# Substitution analysis of an antibody Fv against an archaeal HxlR-type protein

Target, an HTH hxlR-type domain-containing protein from a Euryarchaeota archaeon (possibly a single domain of it): MDNLSTEVCDPRYGEVDNILEQLTKSKALHILMILDRSNRPVRFSELKDILDAPSTTVSRRLKELEDCDLIQREKDDEGRLTLYGPTEDTESLSPIMELLFDWVSVRFERNGE

Starting Fv, heavy and light variable domains: VH: QVQLVQSGGGLVKPGGSLRLSCAASGFTLDDYLMSWIRQAPGKGLEWVSDIYSIVDNTEYADFVKGRLTISRDNVKNSMYLHMNSLRVEDTAVYYCARRMLADGVWGQGTLVTVSA VL: EIVMTQSPGTLSLSPGETATLSCRASQMVSELAVAWYQQRRGQAPRLLIYGASLRHTDTPDRFRGSGSGTDFILTISRLEPEDFAVYYCQYNNKHSLTFGQGTKLEIK

Co-folded model of the target and the binder:
């Protein structure tokens, strides 16, 4: 039996709340969707340009997502540039993220007439 | 409101080339995963290629083998299927589609006929 | 490389009957990425069911999807003349798209 009363990342006592807090931070889901849909690891500069967001925000989100094992960093073939890609956890989350995006898109299109 | 309008098909001899066009209205094409899907006469649906412009991602079915190339034009809000080295087996109706799990937007289809 | 296999190839029924169409994936897939399309003669395919069981907005309630893992079913109750068409299951992978070979539903 698990005798732990609380931990920030204890999966038995708030893991759903913890992951939702992470995913709802600014740009977090956008980063995951971009990486998930790419067929290659993506550079920091590419992410920053796509998101049109401050470097400090993107950098912080990437570190947080990596700490949650949702993304992983890699080096390019020459070992010079840091690249980012999804983990298996993000791949399993992929259909859920796509349905959320679709729901928002369809709702926006109907209301935007 | 949201629609895809296709053009550019026709009759071509084996080894020839064509460019199919797909124009989007009611949404920005570059924001979505877009696909080409084909259907030979009397046959089923067959995926051809994808483009996700945000990361310049393109994917192709194995049978394409570099003969078909997908591209886009941001200004015209359109995508294209560039078809080269066409074979009789490429005879089909070609559909463009916006890929979504919960909603699918398809063009009307464009016939390509490859015959001697 | 996931293959979607549909059965039967052709199903002959009369209006008012119930059709049952099967689709099997070669390995386990997320049901959230499984869809059913209808294609009437001379028309582009249209989405009927997504997420294995969720009806698209314009889909009549006589169309019902079910299944998970590798086995997916489309049931069409109280068949109407416009329902006699070809039906495709689809697995939507973010890097590729796979269709079953289709089931033709025809008037007996």
């Amino acid at each position: 039996m698990d005798n732990l009363s609380t931990e920030v990342c204890d999966p038995r006592y708030g893991e759903v709340d913890n992951i939702l807090e992470q995913l709802t931070k600014s740009k977090a889901l956008h980063i995951l969707m971009i990486l998930d849909r790419s067929n290659r690891p993506v550079r920091f500069s590419e992410l920053k340009d796509i998101l049109d967001a401050p470097s400090t925000t993107v950098s912080r989100r990437l570190k947080e997502l990596e700490d949650c094992d949702l993304i992983q960093r890699e080096k390019d073939d020459e070992g010079r540039l840091t690249l980012y890609g999804p983990t298996e956890d993000t791949e399993s989350l992929s259909p859920i993220m796509e349905l959320l995006f679709d729901w928002v898109s369809v709702r926006f299109e109907r209301n935007g007439e | 409101q949201v629609q895809l309008v296709q053009s550019g098909g026709g009759l071509v001899k084996p080894g020839g080339s064509l460019r199919l066009s797909c124009a989007a209205s009611g949404f920005t094409l570059d924001d979505y995963l877009m696909s080409w899907i084909r259907q030979a006469p009397g046959k089923g649906l067959e995926w051809v290629s994808d483009i996700y412009s945000i990361v310049d991602n393109t994917e192709y079915a194995d049978f394409v083998k570099g003969r078909l190339t997908i591209s886009r034009d941001n200004v015209k809000n359109s995508m294209y299927l560039h078809m080269n080295s066409l074979r009789v087996e490429d005879t089909a109706v070609y559909y463009c589609a916006r890929r979504m799990l919960a909603d699918g937007v398809w063009g009307q289809g464009t016939l390509v006929t490859v015959s001697a | 490389e996931i293959v979607m296999t549909q059965s039967p190839g052709t199903l002959s029924l009369s209006p008012g009957e119930t059709a049952t169409l099967s689709c099997r994936a070669s390995q386990m897939v997320s049901e959230l990425a499984v869809a059913w399309y209808q294609q009437r003669r001379g028309q582009a395919p249209r989405l009927l069911i997504y997420g294995a069981s969720l009806r698209h907005t314009d889909t009549p309630d006589r169309f019902r999807g079910s299944g998970s893992g590798t086995d997916f079913i489309l049931t069409i109750s109280r068949l109407e003349p416009e329902d006699f068409a070809v039906y495709y299951c689809q697995y939507n992978n973010k890097h590729s798209l796979t269709f079953g070979q289709g089931t033709k539903l025809e008037i007996k």

The site has two main parts. One centres on target D36 and R37 and the adjoining loop, S38 to R40, and faces CDR-H2 and CDR-L3. The other is a helical surface running from about target P95 to E109, met chiefly by CDR-H3, CDR-H1 and CDR-L1.

Antibody residues are labelled heavy or light and numbered sequentially along each chain, not by an antibody scheme. All structures and binding effects described here are computed, and none has been measured. Each design is built on and compared with the baseline, the best design up to that point.

## 1. Heavy R98K

Heavy R98K, in CDR-H3, is predicted to be neutral. The arginine forms a salt bridge with target E109, and lysine preserves it, which suggests that either positive side chain can serve this carboxylate. Elsewhere, light H95 loses contact with target N39 at no evident cost. The starting Fv remains the baseline.

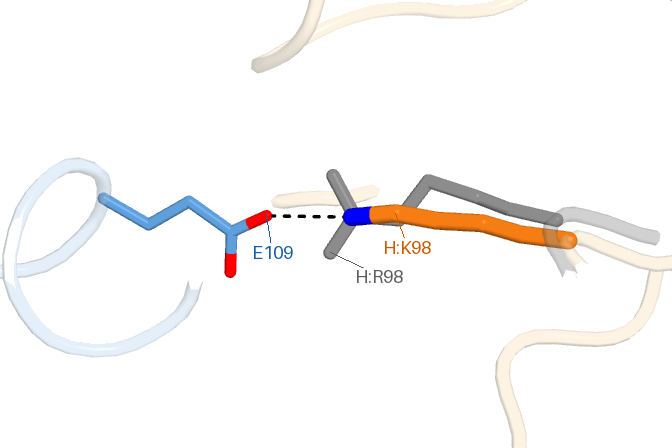
Heavy R98K beside target E109, with the old side chain in gray, the new one in orange and the target in blue. Here and below, any dashes link polar atoms that lie close in one sampled model; a bond that most other predictions lack is treated as absent in the text.

## 2. Heavy N57L and E59Q

Predicted affinity decreases with the CDR-H2 substitutions heavy N57L and E59Q. In the baseline, heavy N57 hydrogen-bonds to target N39 and the backbone of target R37, while heavy E59 also bonds to target N39. Leucine, whose side chain cannot hydrogen-bond, only grazes target R37, and the glutamine finds no stable partner.

Other contacts shift as well: heavy T58 loses its backbone bond to target N39, and heavy R99 comes close to the similarly charged target R37. Weaker polar pairing with the loop is a plausible cause, although the two substitutions cannot be separated. Neither is kept.

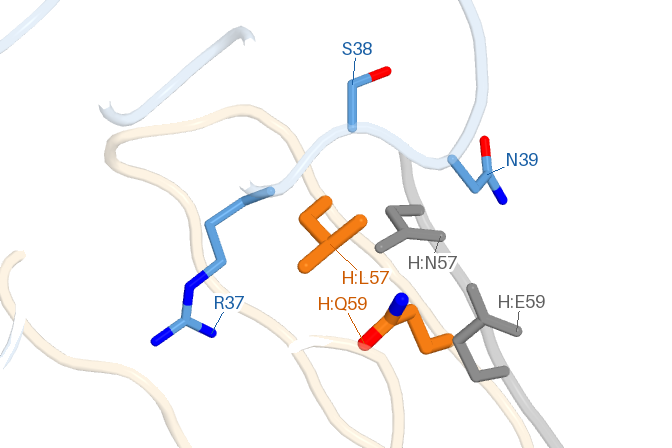
Heavy N57L and E59Q with target R37, S38 and N39.

## 3. Heavy F27I and L101F

The design carrying heavy F27I and L101F is expected to be a much weaker binder. Heavy F27, in CDR-H1, lies at the fringe of the interface near target E109. Heavy L101, in CDR-H3, nestles against target P95, E98 and L99 and bonds through its backbone to target D102.

The variant cannot be placed reliably on the target, so its contacts are unknown. A rigid phenyl ring may not fit where leucine does, but the change at heavy position 27 could also disturb CDR-H1. The baseline stands.

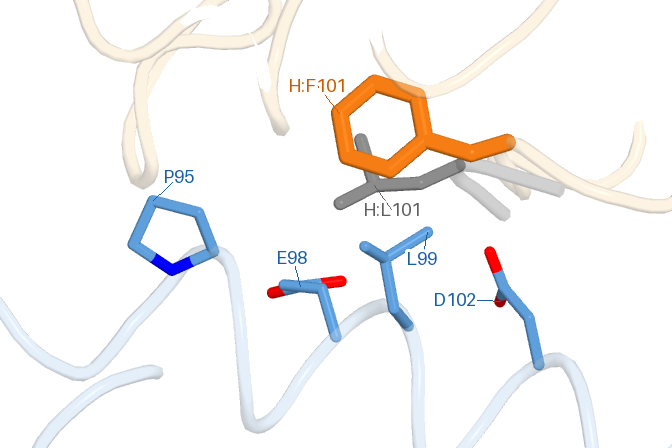
Heavy L101F with target P95, E98, L99 and D102.

## 4. Heavy I54L and T58I

Heavy I54L and T58I, both in CDR-H2, are together predicted to be deleterious. Heavy I54 rests on target I50, whereas the leucine lies against target H30 and F101 and makes a backbone hydrogen bond to that histidine. Heavy T58 bonds through its backbone to target N39, which the isoleucine scarcely reaches.

Heavy V55 also trades target S38 for M33 and I34, and heavy N57 loses its hydrogen bond to target N39. CDR-H2 appears to sit differently, with new contacts that do not make up for the old ones. Both substitutions are dropped.

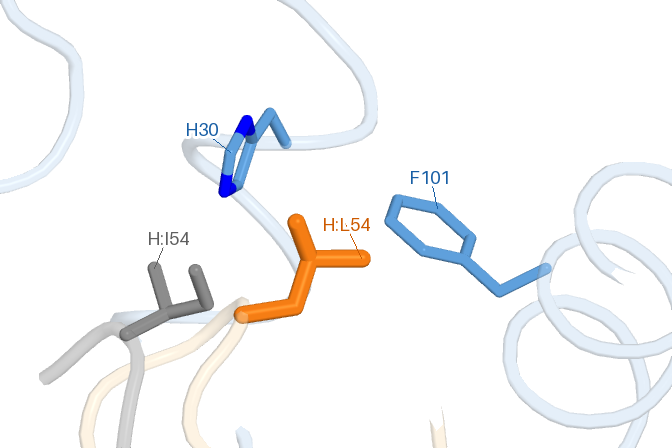
Heavy I54L with target H30 and F101, the previous binder superimposed on the new pose.

## 5. Heavy A102D

Heavy A102D is predicted to be strongly harmful. The backbone of this CDR-H3 alanine hydrogen-bonds to target D102. No trustworthy binding geometry emerges for the variant, but the substitution would bring a larger, negatively charged side chain next to the target's own carboxylate. Repulsion, crowding or both probably account for the result, and alanine stays.

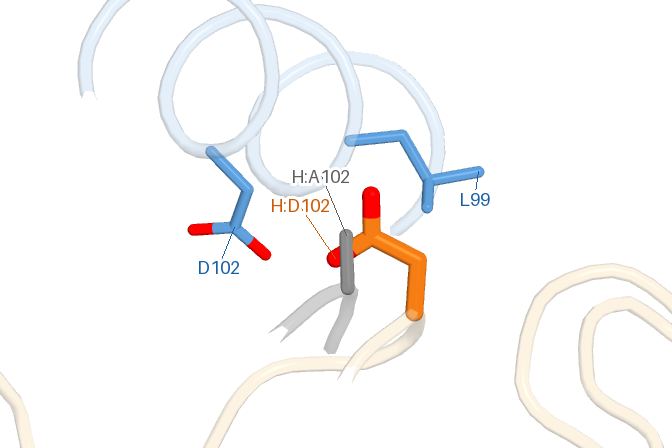
Heavy A102D with target L99 and D102.

## 6. Light K94N

With light K94N, in CDR-L3, predicted affinity decreases sharply. The lysine lies against target D36 and forms a salt bridge with it. Asparagine is shorter and uncharged, so it cannot reproduce that pairing. Loss of the bridge is the likely explanation, though the variant's position on the target is too uncertain to inspect. The baseline is unchanged.

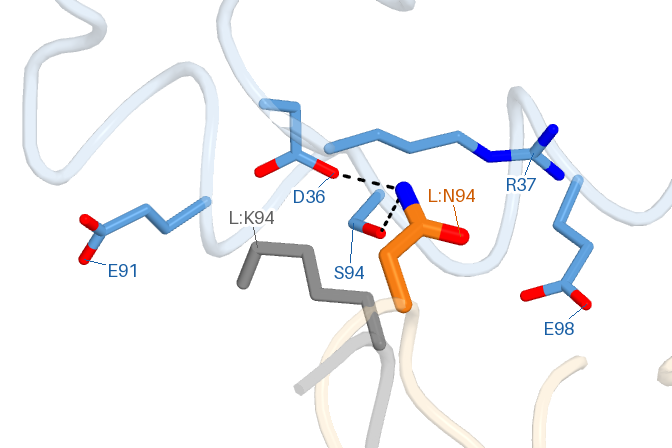
Light K94N with target D36, R37, E91, S94 and E98.

## 7. Light A33L

Light A33L, in CDR-L1, is predicted to be beneficial. Alanine makes no lasting contact with the target, but leucine reaches target P95, which light L32 and heavy L101 already touch. The larger aliphatic group presumably extends the hydrophobic cover over the proline ring.

Heavy T58 loses its backbone bond to target N39 here too, so that bond does not seem indispensable. This design becomes the baseline.

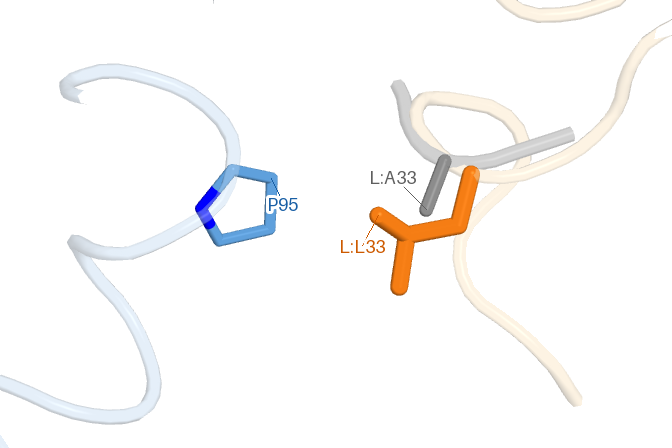
Light A33L with target P95.

## 8. Light S30N and H95F

Predicted affinity increases when light S30N and H95F are added. In CDR-L1, the serine has no persistent contact, and the asparagine just brushes target P95. In CDR-L3, the histidine meets target N39, while phenylalanine spreads along target R37, S38 and N39.

An aromatic face can lie against the backbone and methylene groups of even a polar loop. That makes the phenylalanine the more visible explanation, but this design does not isolate it. Both substitutions enter the baseline.

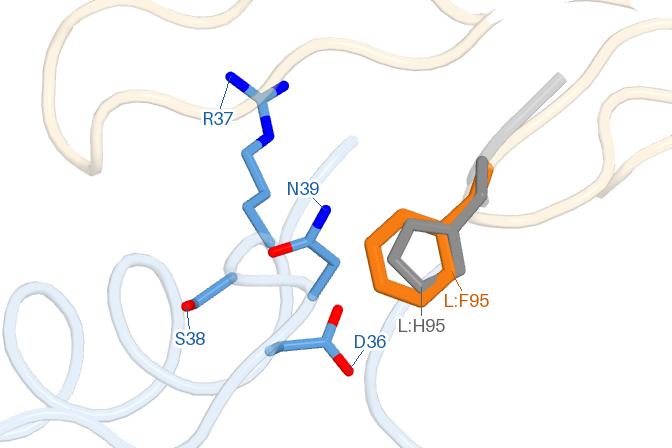
Light H95F with target D36, R37, S38 and N39.

## 9. Heavy Y52F and L101Q

Combining heavy Y52F with heavy L101Q is predicted to be harmful. In CDR-H2, phenylalanine leans on target R37 as tyrosine does. In CDR-H3, glutamine retains leucine's contacts with target E98 and L99 and the backbone bond to target D102, but no longer meets target P95.

A polar amide is probably a poor match for this largely nonpolar patch, although removal of the tyrosine hydroxyl may contribute. Neither substitution is carried forward.

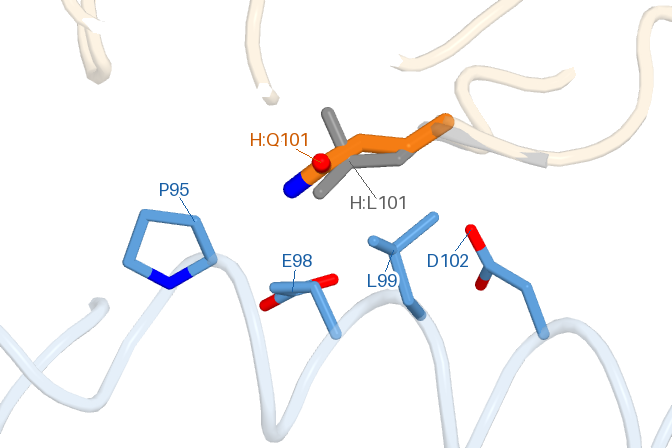
Heavy L101Q with target P95, E98, L99 and D102.

## 10. Heavy F27Y

Heavy F27Y is predicted to be harmless, with no clear gain. Either ring makes only glancing contact with target E109, so the added hydroxyl appears to have room but no useful role in binding. The baseline keeps phenylalanine.

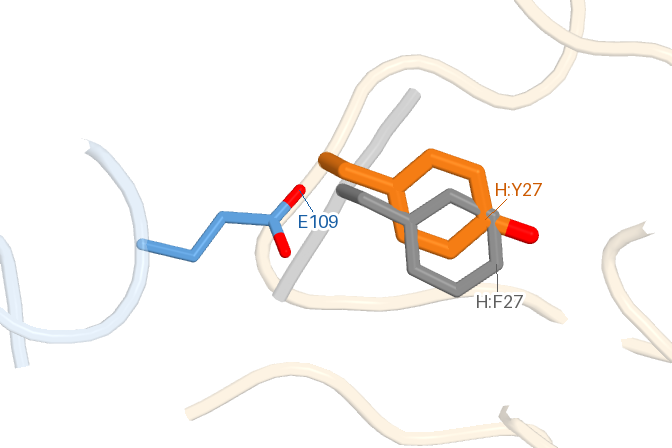
Heavy F27Y with target E109.

## 11. Heavy F27Y and light F95T

The design with heavy F27Y and light F95T is expected to be a weaker binder. Heavy position 27 again stays at the margin of target E109. At light position 95, threonine gives up the ring's contacts with target R37, S38 and N39, and a regained hydrogen bond from heavy N57 to target N39 does not compensate.

Because heavy F27Y alone is neutral on the same baseline, light F95T is the likely cause. Threonine seems too small to span the loop, and the design is set aside.

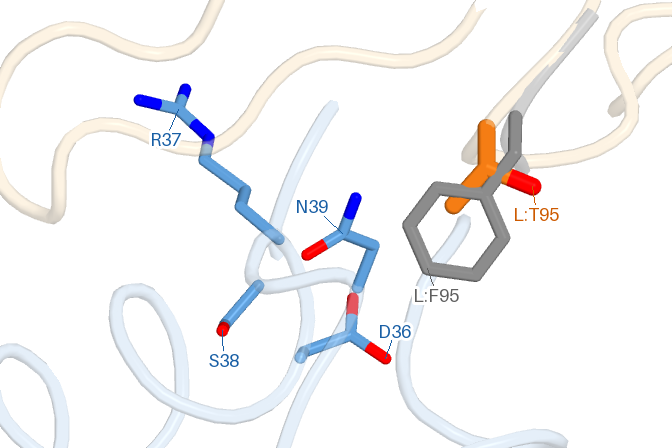
Light F95T with target D36, R37, S38 and N39.

## 12. Light L33V

Light L33V leaves predicted affinity about the same. Valine, like leucine, contacts target P95. Taken with the original alanine, this suggests that the position needs enough nonpolar bulk to reach the proline, with some latitude in shape. Leucine is retained.

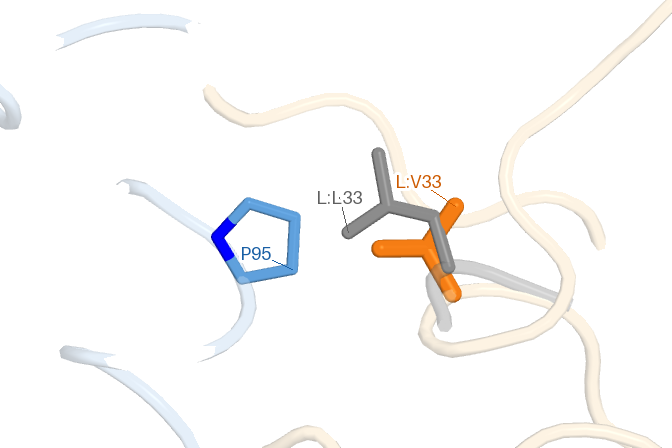
Light L33V with target P95.

## 13. Heavy L33Y

Heavy L33Y, in CDR-H1, is predicted to be helpful. Leucine hardly engages target R37, whereas tyrosine lies against it and hydrogen-bonds to its backbone. A flat ring tipped with a hydroxyl plausibly suits this spot by supplying both packing and a polar partner.

Next door, heavy Y32 gains contact with target F101, while light K94 loses its close packing with target D36 but keeps the salt bridge. The design is adopted as the baseline.

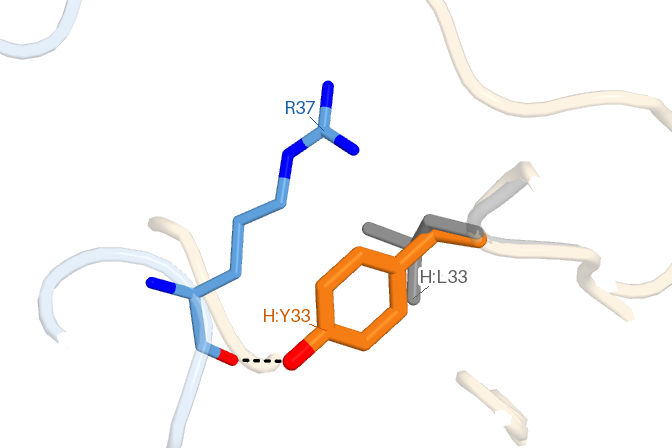
Heavy L33Y with target R37.

## 14. Heavy V55F

Predicted affinity decreases with heavy V55F, in CDR-H2. Valine sits against target S38 and forms a backbone hydrogen bond to target R40. Phenylalanine touches a wider surface, comprising target I34, S38, R40, V42, E46 and I50, but the backbone bond disappears.

Accommodating the ring may push the main chain out of bonding position, a cost that broader contact apparently does not repay. Valine stays.

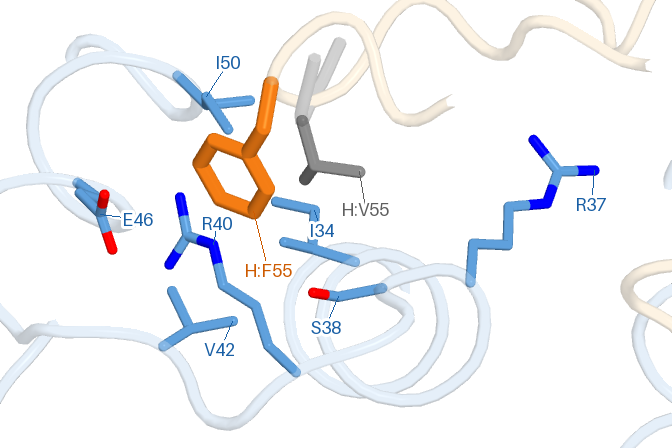
Heavy V55F with target I34, R37, S38, R40, V42, E46 and I50.

## 15. Heavy R98Q

Heavy R98Q is predicted to be strongly deleterious. The salt bridge to target E109 is lost, and glutamine holds no stable contact in its place. Heavy Y32 also loses a hydrogen bond to target S105, and light L32 parts from target L99.

Added packing by heavy E59 and light K94 does not offset this, nor does separation of heavy D103 from the like-charged target E109. Since lysine is tolerated in design 1, positive charge appears to be what this position needs. The baseline keeps arginine.

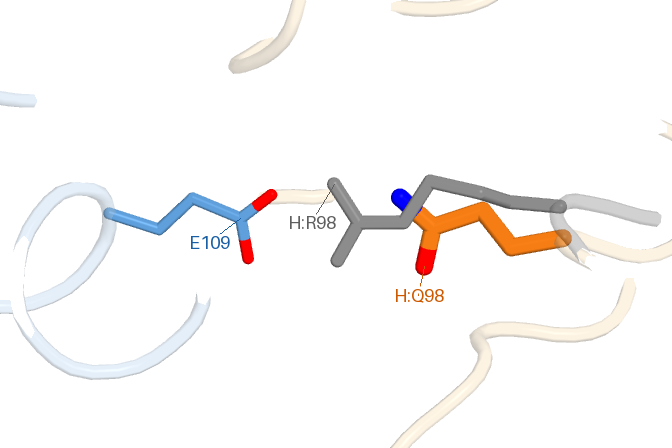
Heavy R98Q with target E109.

## 16. Heavy Y33W and D103Y

Heavy Y33W and D103Y together give what is expected to be a weaker binder. Tryptophan lacks the tyrosine's bond to the backbone of target R37 and only skims that residue. In CDR-H3, replacing the aspartate removes a negative charge near target E109, but also the contact with target V106, and the new tyrosine settles on nothing.

Heavy L101 additionally loses target P95, and heavy A102 loses both its backbone bond and its packing with target D102. Both parts of the site are disturbed, so either substitution could be responsible. Neither is kept.

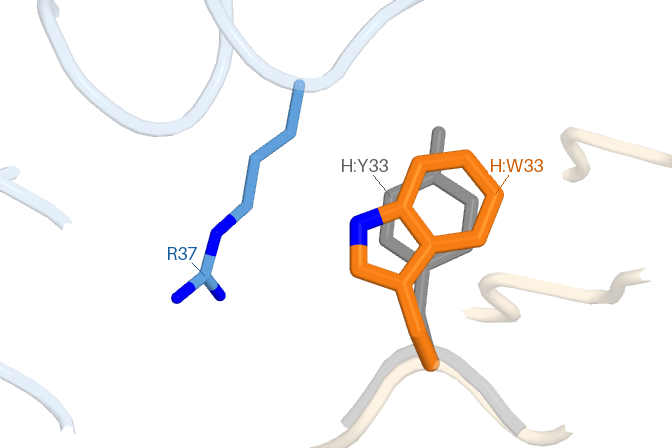
Heavy Y33W with target R37.

## 17. Heavy M100I

Predicted affinity decreases greatly with heavy M100I. Isoleucine contacts target D102 as methionine does, but heavy L101 loses touch with target P95, and heavy A102 no longer packs against target D102.

These modest changes do not fully explain so large an effect. One possibility is that a β-branched residue distorts CDR-H3 where flexible, unbranched methionine fits. Methionine is retained.

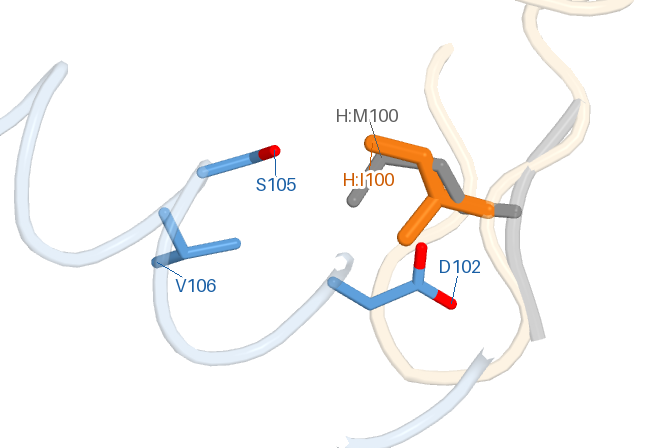
Heavy M100I with target D102, S105 and V106.

## Final design

Design 13 is the best overall, carrying heavy L33Y and light S30N, A33L and H95F. It is expected to be a much stronger binder than the starting Fv, and its interface is modelled with moderate confidence.

Final Fv: VH: QVQLVQSGGGLVKPGGSLRLSCAASGFTLDDYYMSWIRQAPGKGLEWVSDIYSIVDNTEYADFVKGRLTISRDNVKNSMYLHMNSLRVEDTAVYYCARRMLADGVWGQGTLVTVSA VL: EIVMTQSPGTLSLSPGETATLSCRASQMVNELLVAWYQQRRGQAPRLLIYGASLRHTDTPDRFRGSGSGTDFILTISRLEPEDFAVYYCQYNNKFSLTFGQGTKLEIK

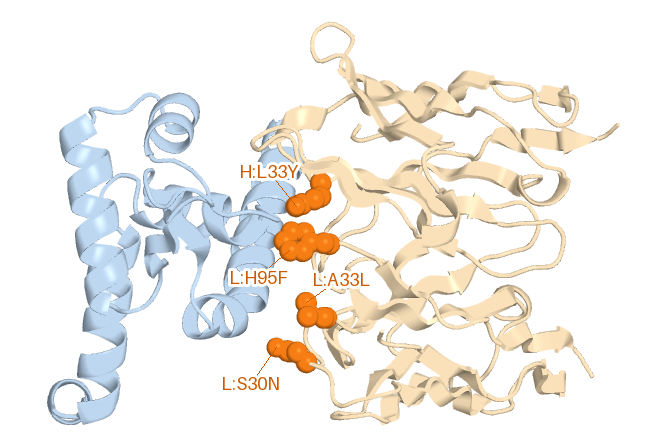
The final complex, with the target in pale blue, the binder in pale orange and the side chains that differ from the start as orange spheres.

## What the target wants from a binder

The predictions favor a positive charge at each part of the site: arginine or lysine at heavy 98 for target E109, and lysine at light 94 for target D36. A neutral amide at either position carries a large predicted penalty.

Around target P95 and L99, they favor aliphatic side chains, with leucine or valine at light 33 and probably leucine at heavy 101, whose replacements are tested only in pairs. Beside target D102, they favor methionine at heavy 100 and alanine at heavy 102, with the CDR-H3 backbone bonded to the aspartate.

Along target R37 to R40, they favor tyrosine at heavy 33, phenylalanine at light 95 and a compact valine at heavy 55. Paired substitutions give more tentative support for keeping heavy I54, N57, T58 and E59.

The predictions argue against an acidic residue at heavy 102, isoleucine at heavy 100, a bulky ring at heavy 55 and a small polar residue at light 95. In general, they favor added bulk where a side chain falls short of the target, provided the salt bridges and the backbone bonds to target R40 and D102 are preserved.